# Nanobody mutations against inosine-5'-monophosphate dehydrogenase, in questions and answers

The target is bacterial inosine-5'-monophosphate dehydrogenase, possibly one domain of it.

Target sequence: MNVGHILKAKGADVFTLRPEVSLAEVVQVLAERRIGAIVLVDEAGRVAGIVSERDVVRVLAKFGAGVLEKPIGEAMTVKVKTCSSETAIEEVLAIMTKGRFRHLPVIDGGRLSGIVSIGDVVKTKIEEAEREAEQMREYIAAG

Starting nanobody, numbered sequentially along the chain: DVQLVESGGGLVQPGGSLRLSCAASESLSPRANLAWYRQGPGEQRELVAVILFGSIIAYADSVKGRFTISRDNAKNMVYLLMSNLRPEDTAVYYCNRLPRRPWGQGTQVTVSS

Backbone model:
């Protein structure tokens, strides 16, 4: 199983914002779209980073409410770690665990093609295990 | 779209307390990002307090420890409890969402000896 399988199942849509936007704009998009992270993409189409709800919480706790009015680059250091559609799910989980990332942008052919979350990975692994268990029950019932 | 109407302002002496209210025209999402702002005479509007994602609360340094933001989802209300008021807290106070929507009328708070 690889990241491409996850994107095929959940969809490849991802919300992006420019790296120059304010933290408040990021917060609004996170809430309106009910998503856990937003990918920052520069004018050339390159991934400049990723901002999560957890990042917002950490920054607010450190700097207070006034930080919401600041551009992202002034409010925090954005992370730049990615994967591809061909990356194995086990490798993605290892990356997320080691780096304490809950989301990774997916890059294929130099372009952003989606986003994967730790929840997506866990869901896929659970569904895989349940499918295998159901196939075994059907085999036994038939036999 | 949600309309937000501020009330509860008035004249108060230094050291006094006042509770501002913000009534929503319809049910607010449990995760709505809500804020109080204020604008003093000749000043730019400033962010005073926020509730983010339904639970994360933060304050401007100038009001921390004196002001408390809260919400009552059953009543579709947002509150700002202001304690130990100072003359520099004199302003029109506004309730809004994040990012900001068109401003309402606001409610005037005047702290004067």
């Amino acid at each position: 199983m690889n990241v491409g399988h996850i994107l095929k199942a959940k969809g490849a849509d991802v919300f992006t914002l420019r790296p120059e936007v304010s933290l408040a704009e990021v917060v609004q998009v996170l809430a309106e779209r009910r998503i856990g992270a937003i990918v920052l993409v520069d004018e050339a189409g390159r991934v400049a980073g990723i901002v999560s709800e957890r990042d917002v919480v950490r920054v607010l706790a450190k700097f207070g409410a006034g930080v919401l009015e600041k551009p992202i680059g002034e409010a925090m250091t954005v992370k730049v770690k990615t994967c591809s559609s061909e990356t194995a799910i086990e490798e993605v989980l290892a990356i997320m665990t080691k780096g304490r990332f809950r989301h990774l942008p997916v890059i294929d052919g130099g372009r952003l093609s989606g986003i994967v979350s730790i929840g997506d990975v866990v869901k896929t692994k659970i569904e895989e295990a349940e499918r295998e268990a159901e196939q075994m029950r059907e085999y036994i019932a038939a036999g | 779209d949600v309309q937000l109407v501020e009330s509860g302002g008035g004249l108060v002496q230094p050291g006094g307390s006042l509770r501002l209210s913000c009534a929503a025209s319809e049910s607010l999402s449990p995760r709505a990002n809500l804020a109080w702002y204020r604008q003093g005479p000749g000043e730019q509007r400033e962010l005073v307090a926020v509730i983010l994602f339904g639970s994360i609360i933060a304050y401007a340094d100038s009001v921390k420890g004196r002001f408390t933001i809260s919400r009552d989802n059953a009543k579709n209300m947002v509150y700002l409890l202001m304690s130990n008021l100072r003359p520099e807290d004199t302003a029109v106070y506004y309730c809004n969402r994040l990012p900001r929507r068109p401003w309402g009328q606001g409610t005037q708070v005047t702290v004067s000896s």

No laboratory measurements stand behind this page: the structures and the binding effects alike are computational predictions.

## F53->K/I56->Y

What happens when two CDR2 residues change together, F53 to lysine and I56 to tyrosine?

Result: The F53->K/I56->Y mutant is inferior by the score, and the starting nanobody remains the working design. F53 packs against the target's V27, L30, A31 and E53, while I56 packs on its V57. The model settles on no reliable placement for the new side chains, so their contacts can't be read. Lysine's charge probably suits the greasy part of this surface poorly, even with an acid nearby, but the two mutations are not separated.

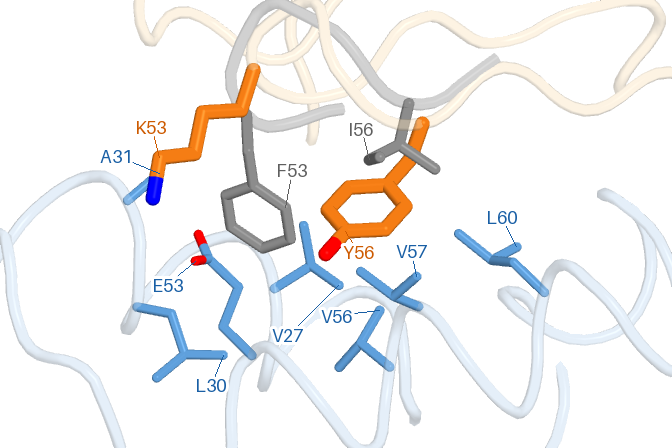
F53->K/I56->Y laid onto the earlier design's pose, with the old side chains gray, the new ones orange and the target's V27, L30, A31, E53, V56, V57 and L60 blue. Throughout, dashed lines are the polar contacts of just the one model drawn; the text follows the consensus of the predictions, so the two can differ.

## L52->S/F53->Q

Can neighboring L52 and F53, both in CDR2, become the polar residues serine and glutamine?

Result: By the score, L52->S/F53->Q is inferior to the working design, which stays unchanged. L52 packs on the target's V27, L60 and L68, beside the F53 contacts described above. Here too the mutant's pose is too uncertain to show what replaces them. The likely problem is polarity: two oily side chains give way to two polar ones over a largely nonpolar surface. Which loss matters more is unknown.

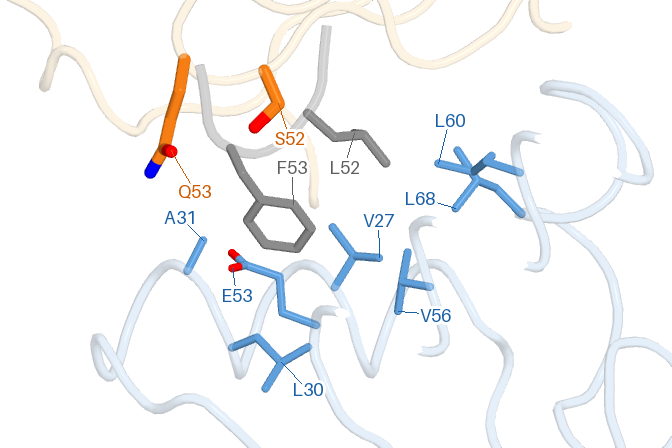
L52->S/F53->Q laid onto the earlier design's pose, near the target's V27, L30, A31, E53, V56, L60 and L68.

## R31->P/L52->I

What if R31 in CDR1 becomes proline while L52 in CDR2 becomes isoleucine?

Result: Far superior by the score, the R31->P/L52->I mutant becomes the working design. On paper it gives up contacts. R31 forms a salt bridge with the target's E53, whereas P31 only grazes the target's A31 and R34. I52 still packs on V27 and L60 but no longer on L68. Isoleucine keeps position 52 nonpolar, which fits the surface, yet the listed contacts do not explain so large a gain, and neither mutation can claim it alone.

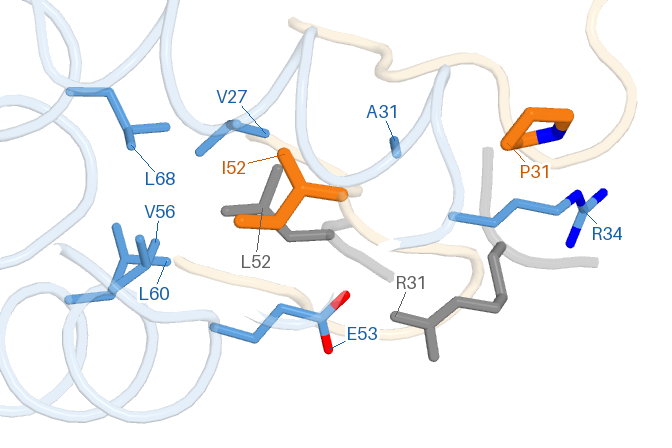
R31->P/L52->I, shown with the target's V27, A31, R34, E53, V56, L60 and L68.

## F53->A

How much depends on the aromatic ring of F53 in CDR2, if alanine takes its place and nothing else changes?

Result: The F53->A mutant is far inferior by the score, so F53 stays in the working design. In that design F53 packs on the target's V27, L30, E53 and V56. Alanine is nonpolar too, but much smaller, and the model finds no dependable pose for it. Because this mutation stands alone, the drop belongs to position 53; lost bulk is the probable reason.

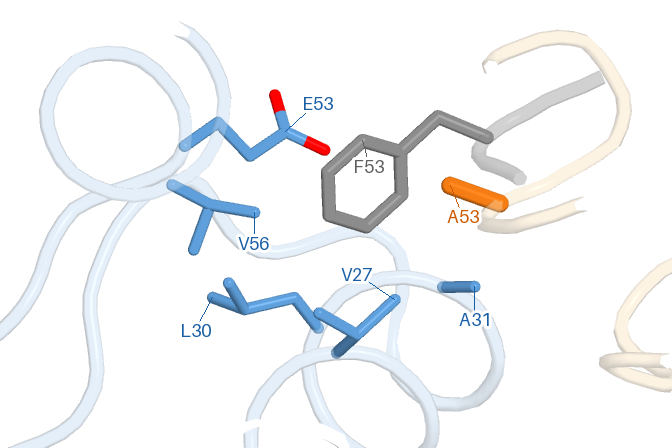
F53->A, shown with the target's V27, L30, A31, E53 and V56.

## I52->T/F53->V

Would threonine at I52 and valine at F53, two mid-sized CDR2 side chains, serve instead?

Result: I52->T/F53->V scores far inferior, and the working design carries on as before. I52 packs on the target's V27 and L60, and F53 on V27, L30, E53 and V56. No trustworthy arrangement emerges for either replacement. Valine is nonpolar but smaller than phenylalanine, so the outcome is consistent with a need for size at 53, although threonine's polarity at 52 may share the blame.

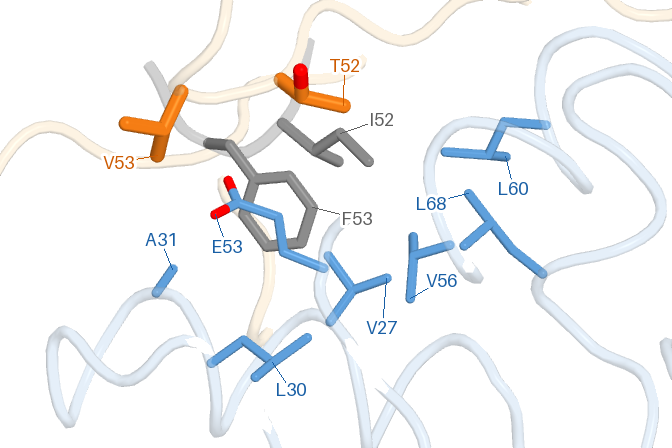
I52->T/F53->V, shown with the target's V27, L30, A31, E53, V56, L60 and L68.

## P99->A

What does CDR3 do when P99 is trimmed to alanine?

Result: P99->A is superior by the score and is carried forward into the working design. P99 packs on the target's Q28; A99 packs on its A24 instead. Nearby, N33 gains packing and an H-bond with Q28, and L98 now packs on A24. Perhaps the smaller residue lets this part of the interface fit more closely.

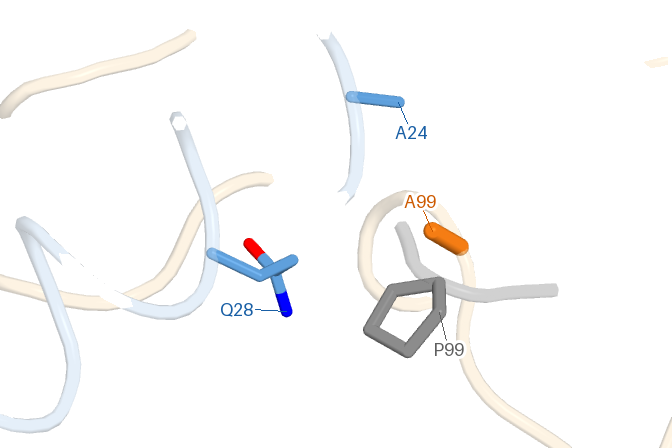
P99->A, shown with the target's A24 and Q28.

## P31->Y/A58->L

Can the binder take more bulk at two places, with tyrosine at P31 in CDR1 and leucine at A58 in CDR2?

Result: The P31->Y/A58->L mutant is level with the working design by the score, and it is not adopted. Y31 touches the target's A31 as lightly as P31 does, and L58 keeps A58's packing on L60 and A65. Elsewhere, I52 gains L68 and F53 gains A31, while L47 loses A65 and L68 and N33 loses its packing on Q28. These exchanges may roughly cancel.

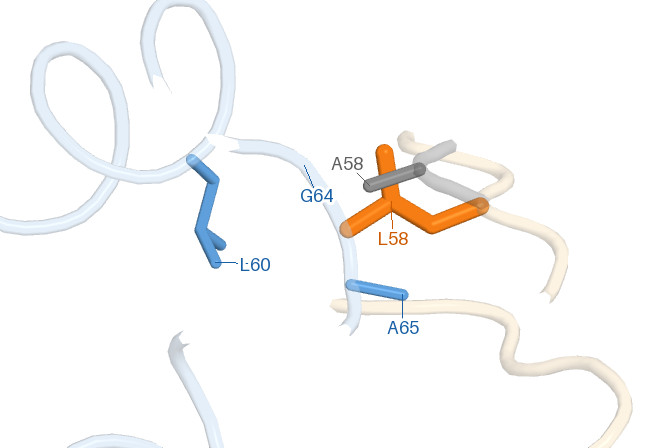
A58->L, shown with the target's L60, G64 and A65.

## P31->Y/A58->Y

And if P31 becomes tyrosine again, but A58 becomes tyrosine as well?

Result: This time the mutant is far inferior by the score, and the working design keeps P31 and A58. Y58 still packs on the target's L60 and A65, but L47 loses E69, V50 loses L68 and N33 loses its packing on Q28. Since P31->Y also appears in the previous mutant, the gap between the two comes from leucine versus tyrosine at 58. Tyrosine's larger, partly polar side chain is probably a poorer fit there.

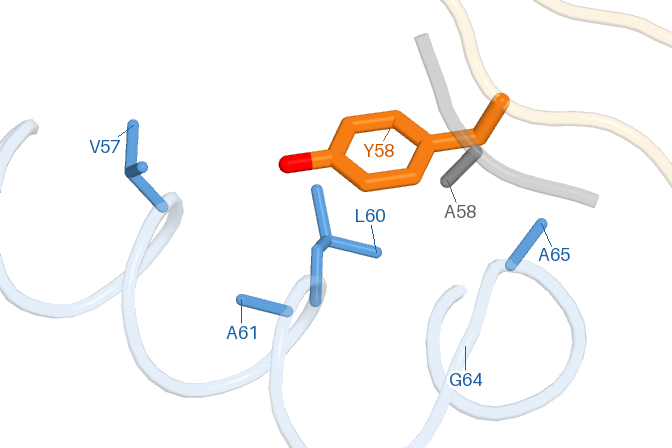
A58->Y, shown with the target's V57, L60, A61, G64 and A65.

## N33->Y/I52->L

Does a large aromatic at N33 in CDR1 help, with leucine restored at I52 in CDR2?

Result: Inferior by the score, N33->Y/I52->L leaves the working design in place. N33 H-bonds to the backbone of the target's V27 and to Q28, and packs on Q28. Y33 reaches further, packing on Q28, A31 and E32 and H-bonding to E32. L52 matches I52's contacts with V27 and L60. Meanwhile L98 loses L68 and R100 loses its packing on Q28, so tyrosine's size may disturb its neighbors. The two mutations remain entangled.

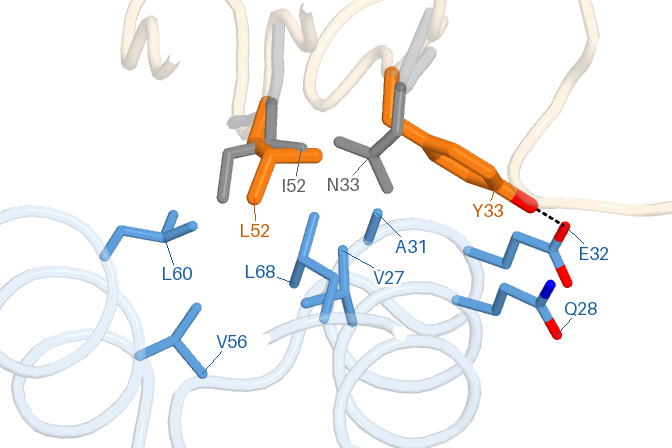
N33->Y/I52->L, shown with the target's V27, Q28, A31, E32, V56, L60 and L68.

## V50->M/R100->Y

What follows when V50 in CDR2 becomes methionine and R100 in CDR3 becomes tyrosine?

Result: V50->M/R100->Y is far inferior by the score; the working design does not change. M50 actually adds packing, touching the target's L60 and A65 as well as the L68 that V50 meets. R100, however, forms salt bridges with E25 and E32 and packs on Q28, and Y100 holds no steady contact. Losing a positive charge beside two acids is the likeliest cost, though methionine's part is not isolated.

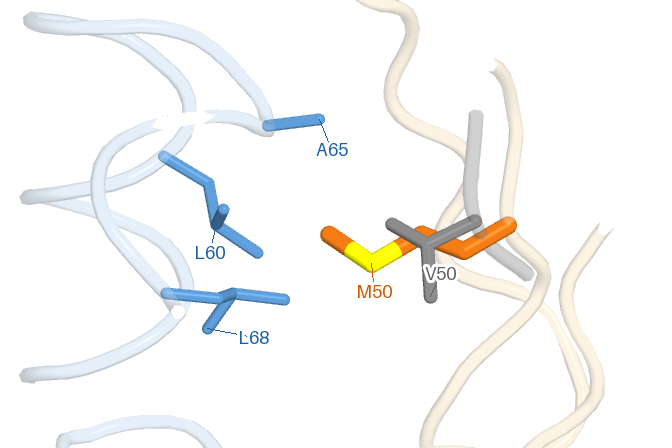
V50->M, shown with the target's L60, A65 and L68.

## Y59->N/R97->L

Can Y59 in CDR2 become asparagine while R97 in CDR3 becomes leucine?

Result: The Y59->N/R97->L mutant is superior by the score and becomes the working design. N59 keeps the backbone-to-backbone H-bond with the target's A65 that Y59 makes, so that link survives the change of side chain. R97 hardly meets the target's Q28, whereas L97 H-bonds to it through its own backbone. That new bond may help, although N33 and L98 each lose some packing and the two mutations arrive together.

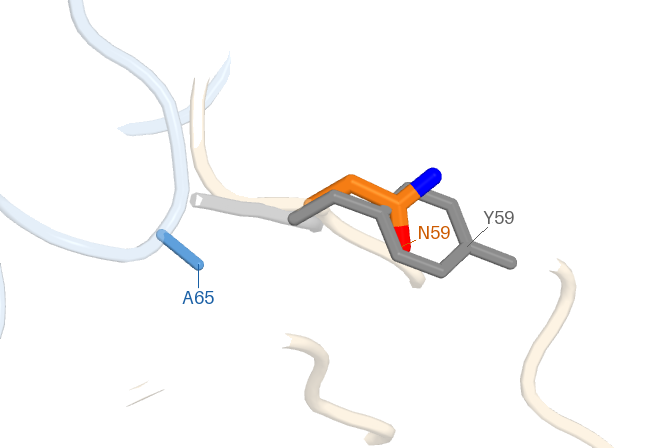
Y59->N, shown with the target's A65.

## V50->M/L97->R

What if methionine returns at V50 in CDR2 while L97 in CDR3 goes back to arginine?

Result: By the score V50->M/L97->R is far inferior, and the working design holds. V50 packs on the target's L68, and L97 offers a backbone H-bond to Q28. The mutant's modelled pose is too unsure to tell what becomes of either. Methionine's extra length may be hard to fit, but this pair does not separate it from the arginine.

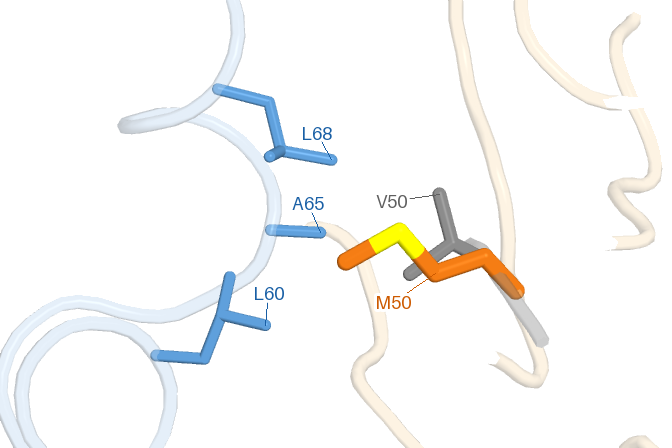
V50->M, shown with the target's L60, A65 and L68.

## N33->G/A58->V

Can N33 in CDR1 lose its side chain altogether while A58 in CDR2 grows to valine?

Result: The N33->G/A58->V mutant is inferior by the score, so neither mutation is kept. N33 H-bonds to the target's Q28; G33 can do so only through its backbone. V58 keeps L60 and A65 and adds G64. Elsewhere, I52 loses L60, I56 loses V57 and L97 loses its H-bond to Q28. Glycine's missing polar side chain may matter, but the cause stays shared.

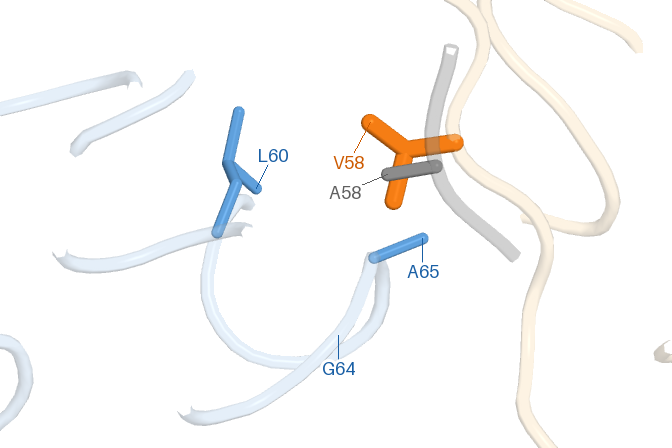
A58->V, shown with the target's L60, G64 and A65.

## L98->D

How does CDR3 fare when L98 alone becomes aspartate?

Result: L98->D is far inferior by the score, and L98 stays in the working design. L98 packs on the target's A24, V27 and Q28 and adds a backbone H-bond to Q28. D98 keeps only packing on Q28 and sits close to E32, which is also negative. Repulsion between like charges, on top of the lost nonpolar contact, is a likely reason.

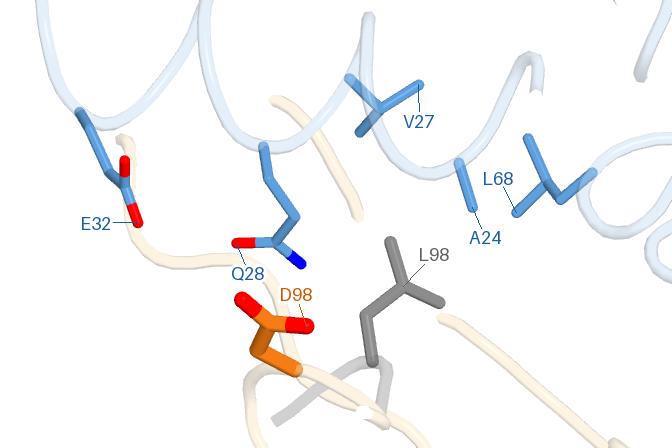
L98->D, shown with the target's A24, V27, Q28, E32 and L68.

## F53->S

Finally, could a small polar serine replace F53 in CDR2?

Result: The F53->S mutant is far inferior by the score, leaving the working design as it stands. S53 does form an H-bond with the target's E53, but F53's packing on V27, L30, E53 and V56 disappears. I52 also loses L60, and I56 loses V57. One H-bond apparently does not repay the loss of a large nonpolar side chain.

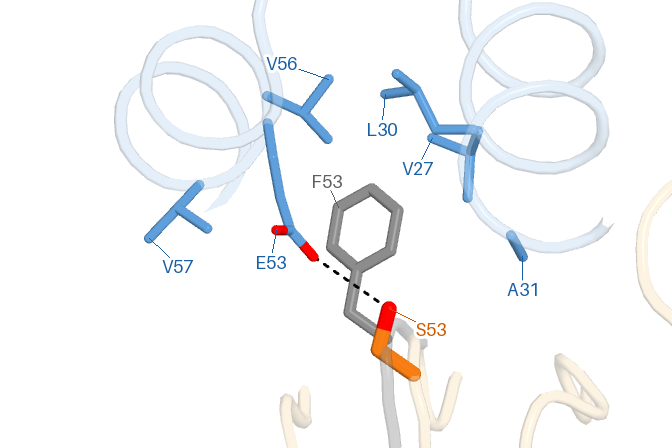
F53->S, shown with the target's V27, L30, A31, E53, V56 and V57.

## Which design is best overall?

It is the working design left after the last mutant, carrying R31->P, L52->I, P99->A, Y59->N and R97->L. By the score it is far superior to the starting nanobody.

Final sequence: DVQLVESGGGLVQPGGSLRLSCAASESLSPPANLAWYRQGPGEQRELVAVIIFGSIIANADSVKGRFTISRDNAKNMVYLLMSNLRPEDTAVYYCNLLARRPWGQGTQVTVSS

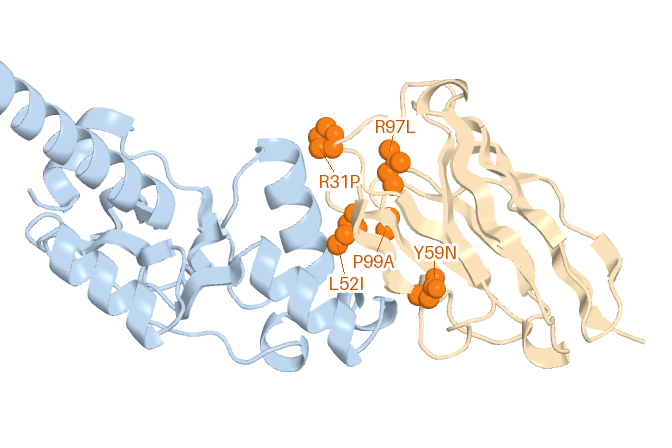
The whole final complex, with the target pale blue, the binder pale orange and the side chains that differ from the start as orange spheres.

## What does this target want from a binder?

The predictions favor a nonpolar CDR2 surface over the target's V27, L30, V56, L60 and L68. F53 is the clearest anchor: alanine and serine each fail alone, and lysine, glutamine and valine fail in company. Keep it large and aromatic. Position 52 favors isoleucine, while serine, threonine and leucine all appear in inferior pairs. V50 is best left alone, since methionine appears twice in far inferior pairs. At 58, alanine is a safe choice; leucine is tolerated beside P31->Y, but tyrosine is not.

In CDR3, L98 should stay nonpolar, and a negative charge there, near the target's E32, should be avoided. R100 suits the acidic E25 and E32, though its value is inferred from a paired mutation. Alanine at 99 is favored on its own evidence, leucine at 97 only alongside N59. In CDR1, N33 looks worth keeping for its H-bond to Q28, with tyrosine and glycine both tested only in pairs. Proline at 31 is favored together with I52, even though it gives up a salt bridge, a reminder that counting contacts does not always predict the ranking.